Q: What chemical problem does this site pose for a binder?

A: The target is an archaeal type II toxin-antitoxin mRNA interferase toxin of the RelE/StbE family. The site spans helices and strands, mixing hydrophobic side chains with lysines, arginines and glutamates, so a binder must cover greasy surface while accommodating charges of both signs. All structures and outcomes here are computed by a model, so the effects are likely but unverified by measurement.

Q: The target sequence is: MKYKIKTTKPFEKDFKNSNKNIREIAINKIEKLRNNPHSFKRLHGSLKGKYSLRVGEYRIVYAIDDDKKEVILYCLSHRKKVYERV

The starting nanobody is: DVQLVESGGGLVNPGGSLRLSCAASGRTFSIYTMGWFRQAPGKEREFVVAINRDGRTKDAVSLEGRFTISRDNAKNTVYLQINSLRPEDTAVYYCASSNLGTVRGAPYGIFFDYWGQGTLVTVSS

The two are predicted to dock like this:
Amino acid sequence: MKYKIKTTKPFEKDFKNSNKNIREIAINKIEKLRNNPHSFKRLHGSLKGKYSLRVGEYRIVYAIDDDKKEVILYCLSHRKKVYERV
Amino acid sequence: DVQLVESGGGLVNPGGSLRLSCAASGRTFSIYTMGWFRQAPGKEREFVVAINRDGRTKDAVSLEGRFTISRDNAKNTVYLQINSLRPEDTAVYYCASSNLGTVRGAPYGIFFDYWGQGTLVTVSS
């Protein structure tokens, strides 16, 4: 059973404002979260419990709800600003 | 919690028109973005058109405006009007729903949580 992808308003805004190349890369990478969301980088500190998915110079910060089989996308942020957004 | 049932498919002549319906049940229909996708035999599923809760729409540029979406929130129904039908429009048409707030994410089926079973449209001479 694949995970469902859920968005948030901050993620939708970031996605809308990103360029076409970043959006296309992000979609391809998000497809990987449907099958294996636990395989990517775990975040620490203020973002403990969340994960990071690399999209060029950007990162998708997400969380996993294993009980509901959902991946929740929080933002699509430049790598240097991840801890400032979430 | 949302069930979607498409109807209105069938055999039509080239140049004709067809109106598909998608009845939604479950949670309040008016808060969802609704979309139509299609899949031709042997091809990948593709985006057709979507409408958000505010009535804003987005359609696939390659379809040249021949596909129009509308919604009737009182009947929990979304419609797809297909004009100037061509043989390449032959496909199974799927209705889908999403919690997306804007239509800019709508071309990407990965953001749609609930899908109908599909209705077949066949265009022949």
């Amino acid at each position: 059973m694949k995970y469902k992808i859920k968005t948030t308003k901050p993620f939708e805004k970031d996605f809308k404002n990103s360029n076409k190349n970043i959006r296309e890369i992000a979609i391809n990478k998000i497809e990987k979260l449907r099958n294996n969301p636990h395989s990517f980088k775990r975040l620490h500190g203020s973002l403990k419990g969340k994960y990071s998915l690399r999209v060029g110079e950007y990162r998708i910060v997400y969380a996993i709800d294993d009980d509901k089989k959902e991946v929740i996308l929080y933002c699509l942020s430049h790598r240097k600003k991840v801890y400032e957004r979430v | 919690d949302v069930q979607l049932v498409e109807s209105g498919g069938g055999l039509v002549n080239p140049g004709g028109s067809l109106r598909l319906s998608c009845a939604a049940s479950g949670r309040t229909f008016s808060i969802y973005t609704m979309g139509w996708f299609r899949q031709a035999p042997g091809k990948e599923r593709e985006f057709v058109v979507a409408i958000n809760r505010d009535g804003r729409t987005k359609d696939a540029v390659s379809l040249e405006g021949r596909f129009t979406i509308s919604r009737d929130n009182a009947k929990n129904t979304v419609y797809l009007q297909i004009n100037s039908l061509r043989p390449e429009d032959t496909a199974v048409y799927y209705c889908a729903s999403s919690n997306l707030g804007t239509v800019r994410g709508a071309p990407y089926g990965i953001f749609f949580d609930y899908w109908g079973q599909g209705t077949l449209v066949t265009v022949s001479s």

How do they meet?

A: Through the binder's CDR3 loop, which holds every mutation discussed. Numbering is sequential along each chain, not an antibody scheme. Binder Y108, I110 and F111 cover a helical patch including target F15, I27 and I30, while binder L100 and G101 meet target E12. Mutated positions are always the binder's, and each candidate is compared with the working design, the best so far.

Q: What about Y to F at position 108 with Y to V at position 114?

A: Predicted affinity is lower. Y108 originally rests against target F15 and I27, and Y114 only grazes target K4. The model cannot place this candidate reliably, and the two effects cannot be separated.

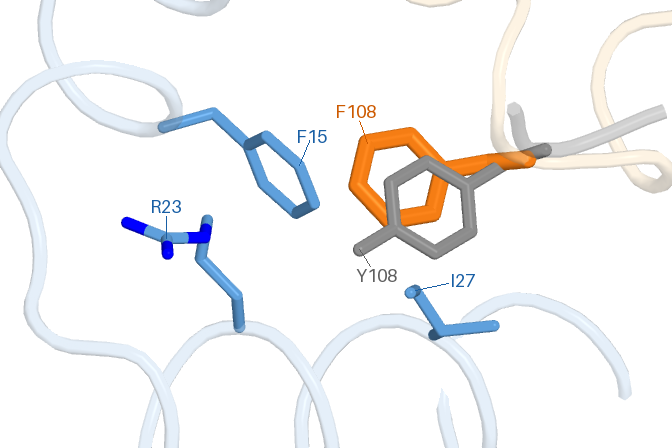
Y to F at position 108 near target F15, R23 and I27, with the old side chain gray, the new one orange and target residues blue. The close-ups each come from a single predicted structure, whose polar contacts are dashed; the discussion ignores those that don't recur across predictions.

Q: And T to S at position 102?

A: It scores below the working design. T102 makes only glancing contact with target E12. Serine keeps the hydroxyl and drops a methyl, but no dependable pose emerges to explain the loss.

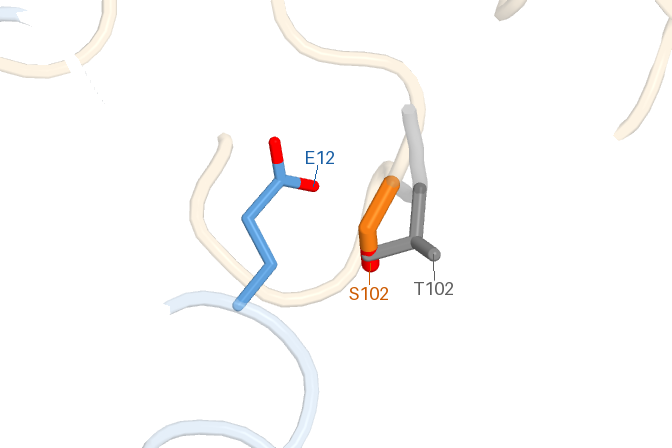
T to S at position 102, laid onto the earlier pose, with target E12.

Q: What does Y to F at position 108 do alone?

A: Predicted binding is reduced, and the pose is uncertain. Phenylalanine retains the ring that meets target F15 and I27, which suggests the missing hydroxyl matters.

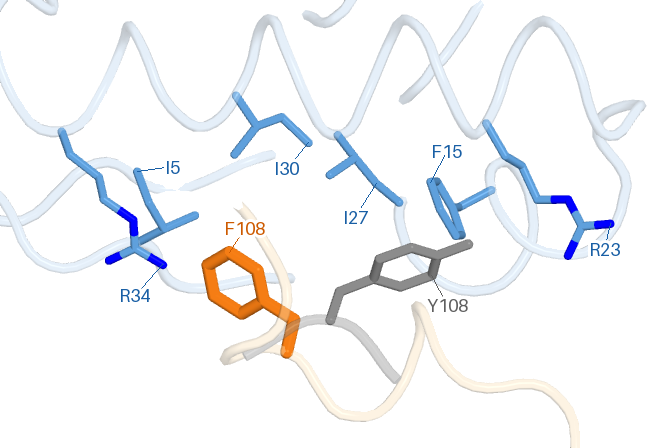
Y to F at position 108, with target F15, R23, I27 and R34.

Q: How does R to D at position 104 fare?

A: Predicted affinity is higher, and this becomes the working design. R104 puts a positive charge beside target K16. Aspartate still lies against that lysine, plausibly replacing repulsion with attraction. Binder T102 also gains a hydrogen bond to target E12.

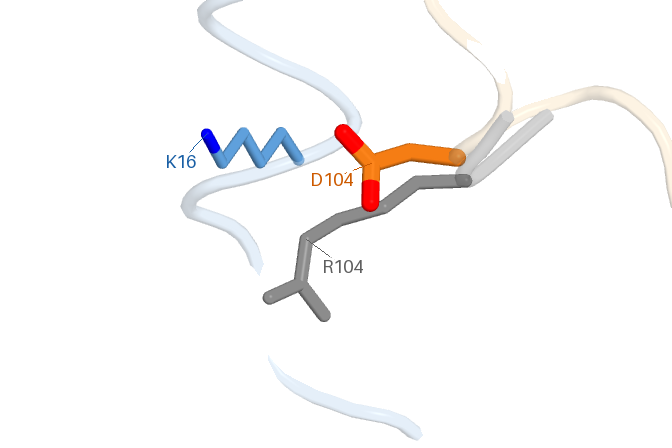
R to D at position 104, with target K16.

Q: With D104 in place, what about Y to F at position 108?

A: The candidate scores far below the working design. Tyrosine sits on target F15 and I27, whereas the phenylalanine variant has no trustworthy placement. Again, only a hydroxyl separates them.

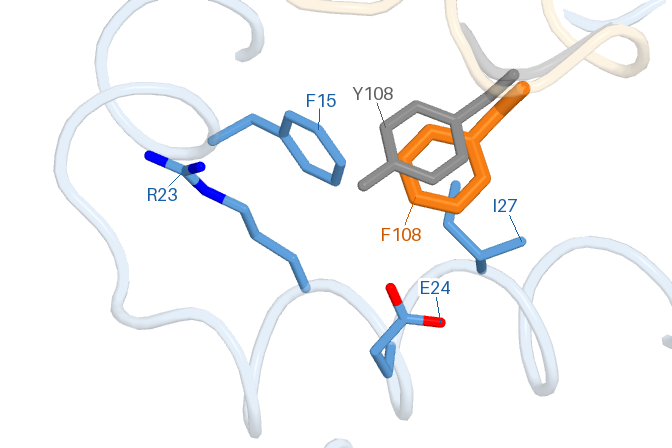
Y to F at position 108, laid onto the earlier pose, with target F15, R23 and I27.

Q: And Y to R at position 108?

A: Predicted binding is greatly reduced, with no settled pose. A flexible, charged side chain probably makes a poor substitute for a ring against hydrophobic target F15 and I27.

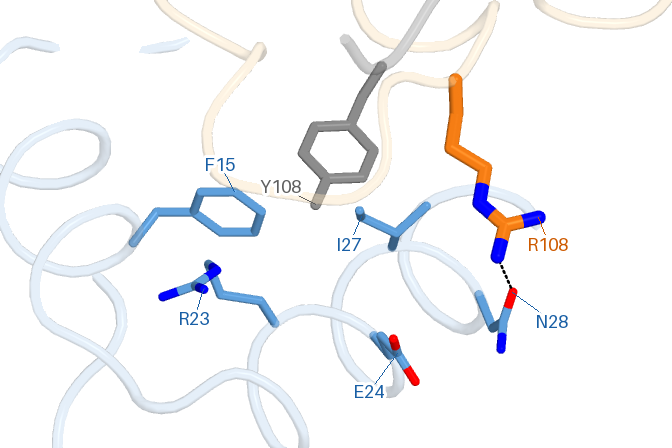
Y to R at position 108, with target F15, R23, E24 and I27.

Q: What happens with Y to F at position 108 plus Y to S at position 114?

A: Predicted affinity is lower, and the nanobody docks differently. F108 keeps target I27 but leaves F15 for I5, I30 and R34. S114 loses tyrosine's faint touch on target K4. New contacts in a shifted pose need not amount to a better interface.

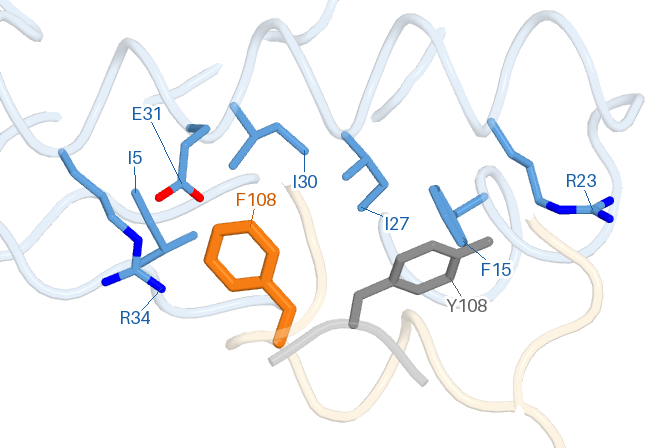
Y to F at position 108, with target I5, F15, I27, I30 and R34.

Q: How about D to N at position 104 with Y to F at position 108?

A: This scores far below the working design and cannot be placed with confidence. Asparagine removes the negative charge beside target K16, but the mutation on the F15 and I27 patch is already very costly alone, so asparagine's share is unknown.

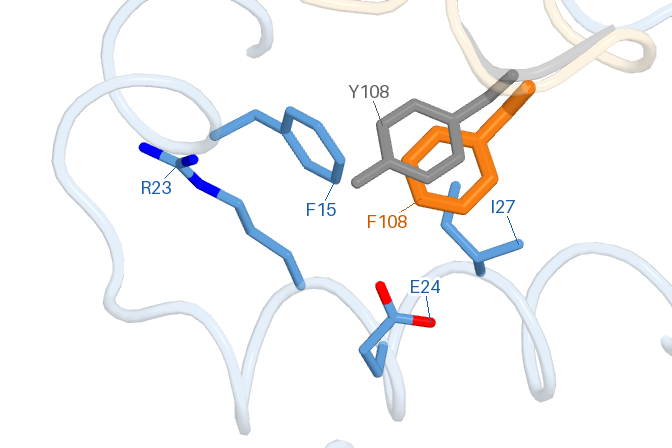
Y to F at position 108, laid onto the earlier pose, with target F15, R23 and I27.

Q: And N to D at position 99 with G to E at position 101?

A: Predicted affinity is much lower. N99 hydrogen-bonds to target T7, including its backbone, and G101's backbone bonds to target E12. Added negative charges might repel E12, but without a reliable pose or separate mutations, that remains a guess.

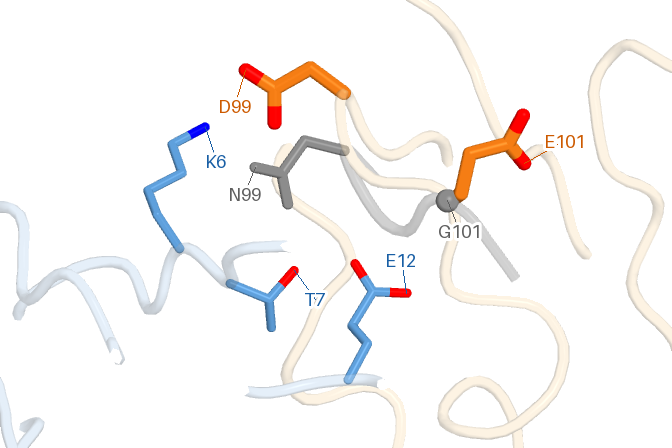
N to D at position 99 and G to E at position 101, laid onto the earlier pose, with target K6, T7 and E12.

Q: What does G to L at position 105 do?

A: Predicted binding is greatly improved, and the leucine is carried forward. Glycine makes no lasting contact, while leucine nestles against target E12, F15 and K16. It probably fills vacant space, meeting the aromatic ring and the carbon stems of the charged residues. Binder T102 trades a hydrogen bond to E12 for packing against it.

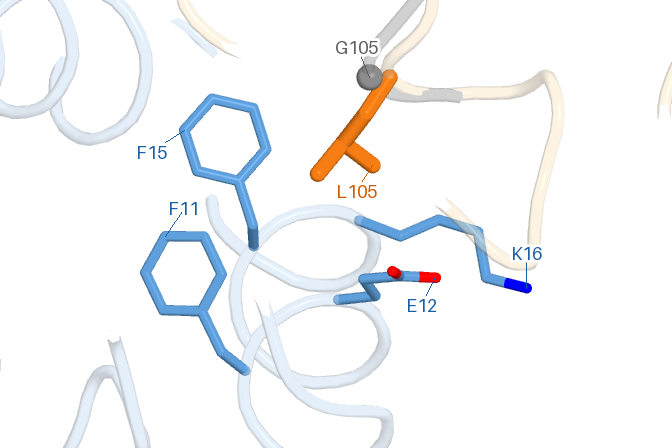
G to L at position 105, with target F11, E12, F15 and K16.

Q: What about T to S at position 102 with I to V at position 110?

A: The pair scores above the working design, and both are kept. S102 retains a backbone hydrogen bond to target E12 but loses threonine's packing. I110 leans on target E31 and R34; V110 contacts I27, I30 and E31 and bonds to R34 through its backbone. Binder F112 gains a backbone bond to R34 too. The smaller side chains may let the loop settle closer, though neither can take the credit alone.

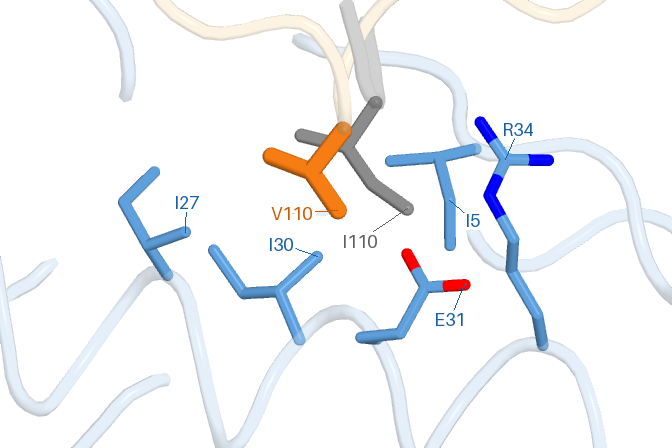
I to V at position 110, with target I27, I30, E31 and R34.

Q: And D to S at position 113?

A: Predicted binding is essentially unchanged, so aspartate stays. D113 forms salt bridges with target K6 and R34, bonds to the I5 backbone and touches K4. Serine keeps only the K4 contact. Elsewhere, binder F111 gains target I5, while binder Y108 loses a hydrogen bond that the working design makes to target R23. Exposed salt bridges may add little here, since water competes for the charges.

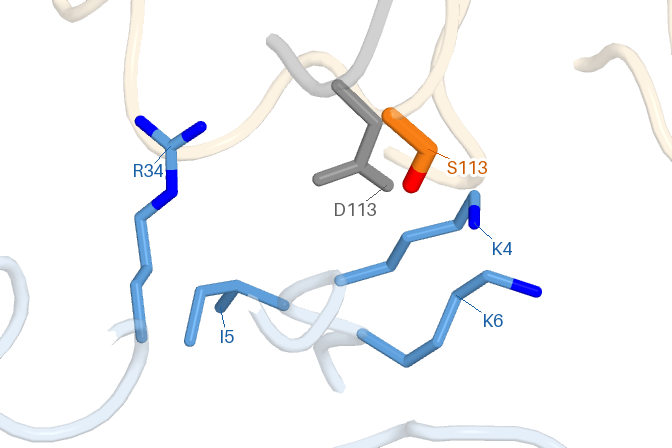
D to S at position 113, with target K4, I5, K6 and R34.

Q: How does F to I at position 112 fare?

A: Predicted affinity is much lower. F112 meets target R34 through its backbone, and I112 has no persistent target contact. Binder N99, Y108 and V110 also lose contacts with target K6, R23 and I27, respectively, despite some new packing elsewhere. The ring may support the loop's shape, or branched isoleucine may distort it.

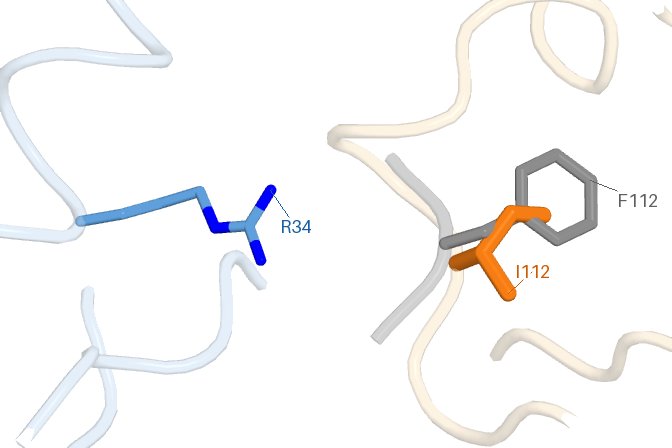
F to I at position 112, with target R34.

Q: What about N to Q at position 99?

A: It scores about level with the working design, which keeps asparagine. Both amides rest on target K6. Binder D113 loses its salt bridge to that lysine, again suggesting the bridge is dispensable.

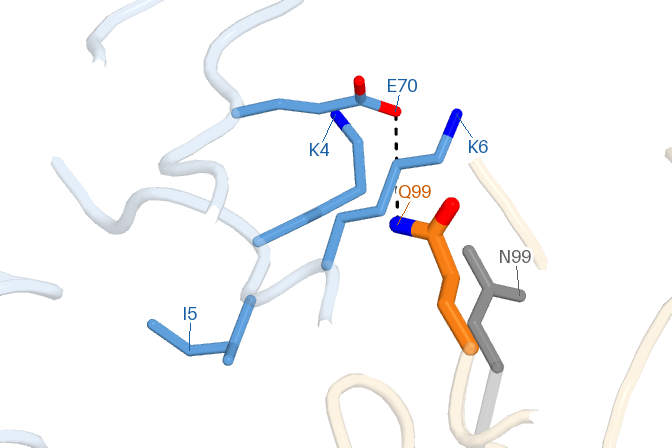
N to Q at position 99, with target K4, I5 and K6.

Q: And D to S at position 104 with F to Q at position 111?

A: Predicted binding is sharply reduced, and no pose is convincing. In the working design, D104 forms a salt bridge with target K16, and F111 sits among target T7, F11, F15 and I30. Losing the charge pair or putting a polar amide in that largely hydrophobic hollow could each be responsible.

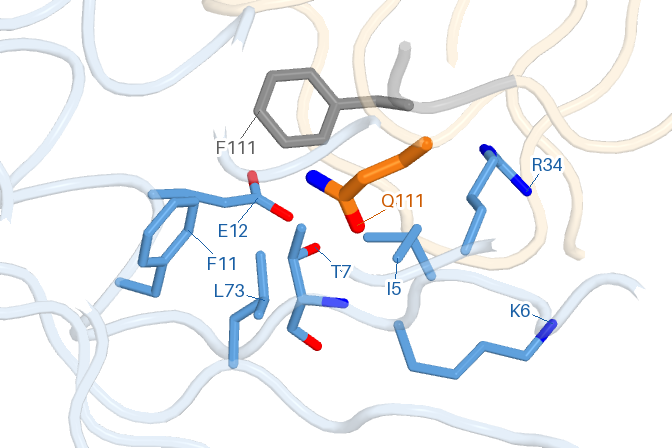
F to Q at position 111, laid onto the earlier pose, with target I5, T7 and F11.

Q: What does L to K at position 105 do?

A: It scores far below the working design, with its placement unresolved. Leucine covers target E12 and F15. Although lysine could in principle pair with E12, its charge probably suits neither F15 nor nearby K16.

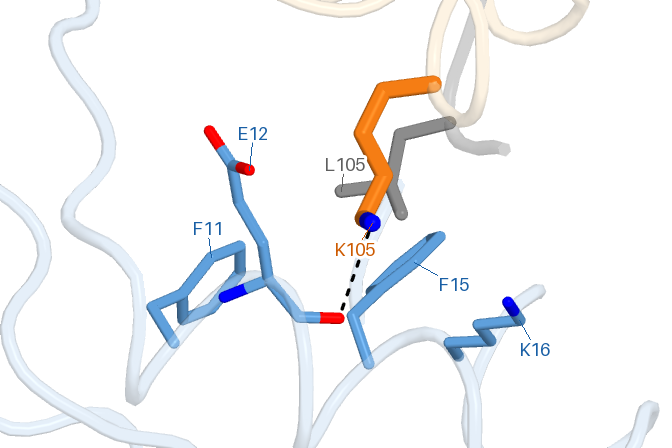
L to K at position 105, with target E12, F15 and K16.

Q: How about G to R at position 101?

A: Predicted affinity is about the same, and glycine is retained. Both residues hydrogen-bond to target E12 through the backbone, and arginine's side chain adds no contact.

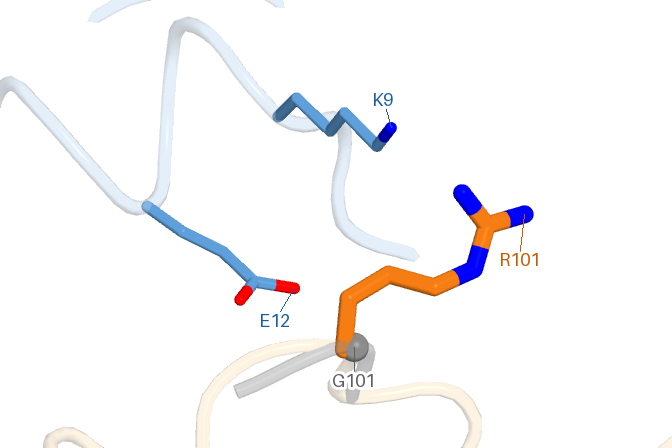
G to R at position 101, with target K9 and E12.

Q: And Y to D at position 108?

A: Predicted binding is greatly reduced. Aspartate still touches target F15 and I27 but loses tyrosine's hydrogen bond to R23. It is probably too short to reach that arginine and too polar for the patch.

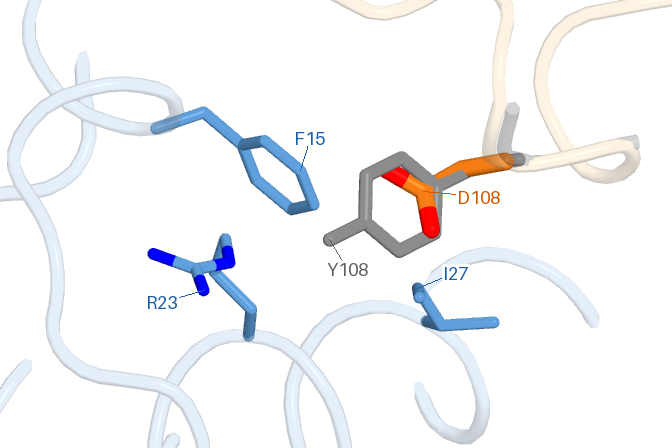
Y to D at position 108, with target F15, R23 and I27.

Q: Which design comes out best overall?

A: The one combining T to S at position 102, R to D at position 104, G to L at position 105 and I to V at position 110. Its predicted affinity is much higher than the starting nanobody's, and its modelled interface is confident.

Its sequence is: DVQLVESGGGLVNPGGSLRLSCAASGRTFSIYTMGWFRQAPGKEREFVVAINRDGRTKDAVSLEGRFTISRDNAKNTVYLQINSLRPEDTAVYYCASSNLGSVDLAPYGVFFDYWGQGTLVTVSS

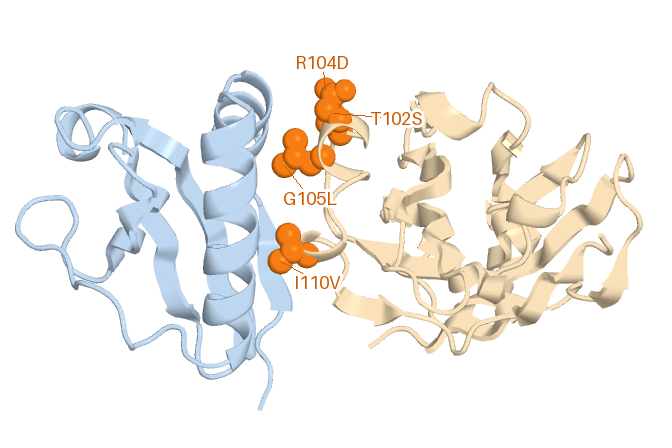
The whole final complex, with the target pale blue, the binder pale orange and side chains that differ from the start as orange spheres.

Q: What does this target want from a binder?

A: The predictions favor hydrophobic cover around target F15, with matching polar groups at the rim. That means leucine at binder position 105 and tyrosine at 108, apparently for both its ring and its hydroxyl. F111 occupies the hydrophobic hollow, though it is never mutated alone. Aspartate at 104 complements target K16, and phenylalanine at 112 seems to support the loop. Small residues at 102 and 110 are favored as a pair, with backbone bonds to target E12 and R34.

There is some latitude: glutamine at 99, arginine at 101 and serine at 113 each leave predicted binding about unchanged. The predictions argue against positive charge at 104 or 105, phenylalanine or charged residues at 108, isoleucine at 112, and acids at 99 and 101 together.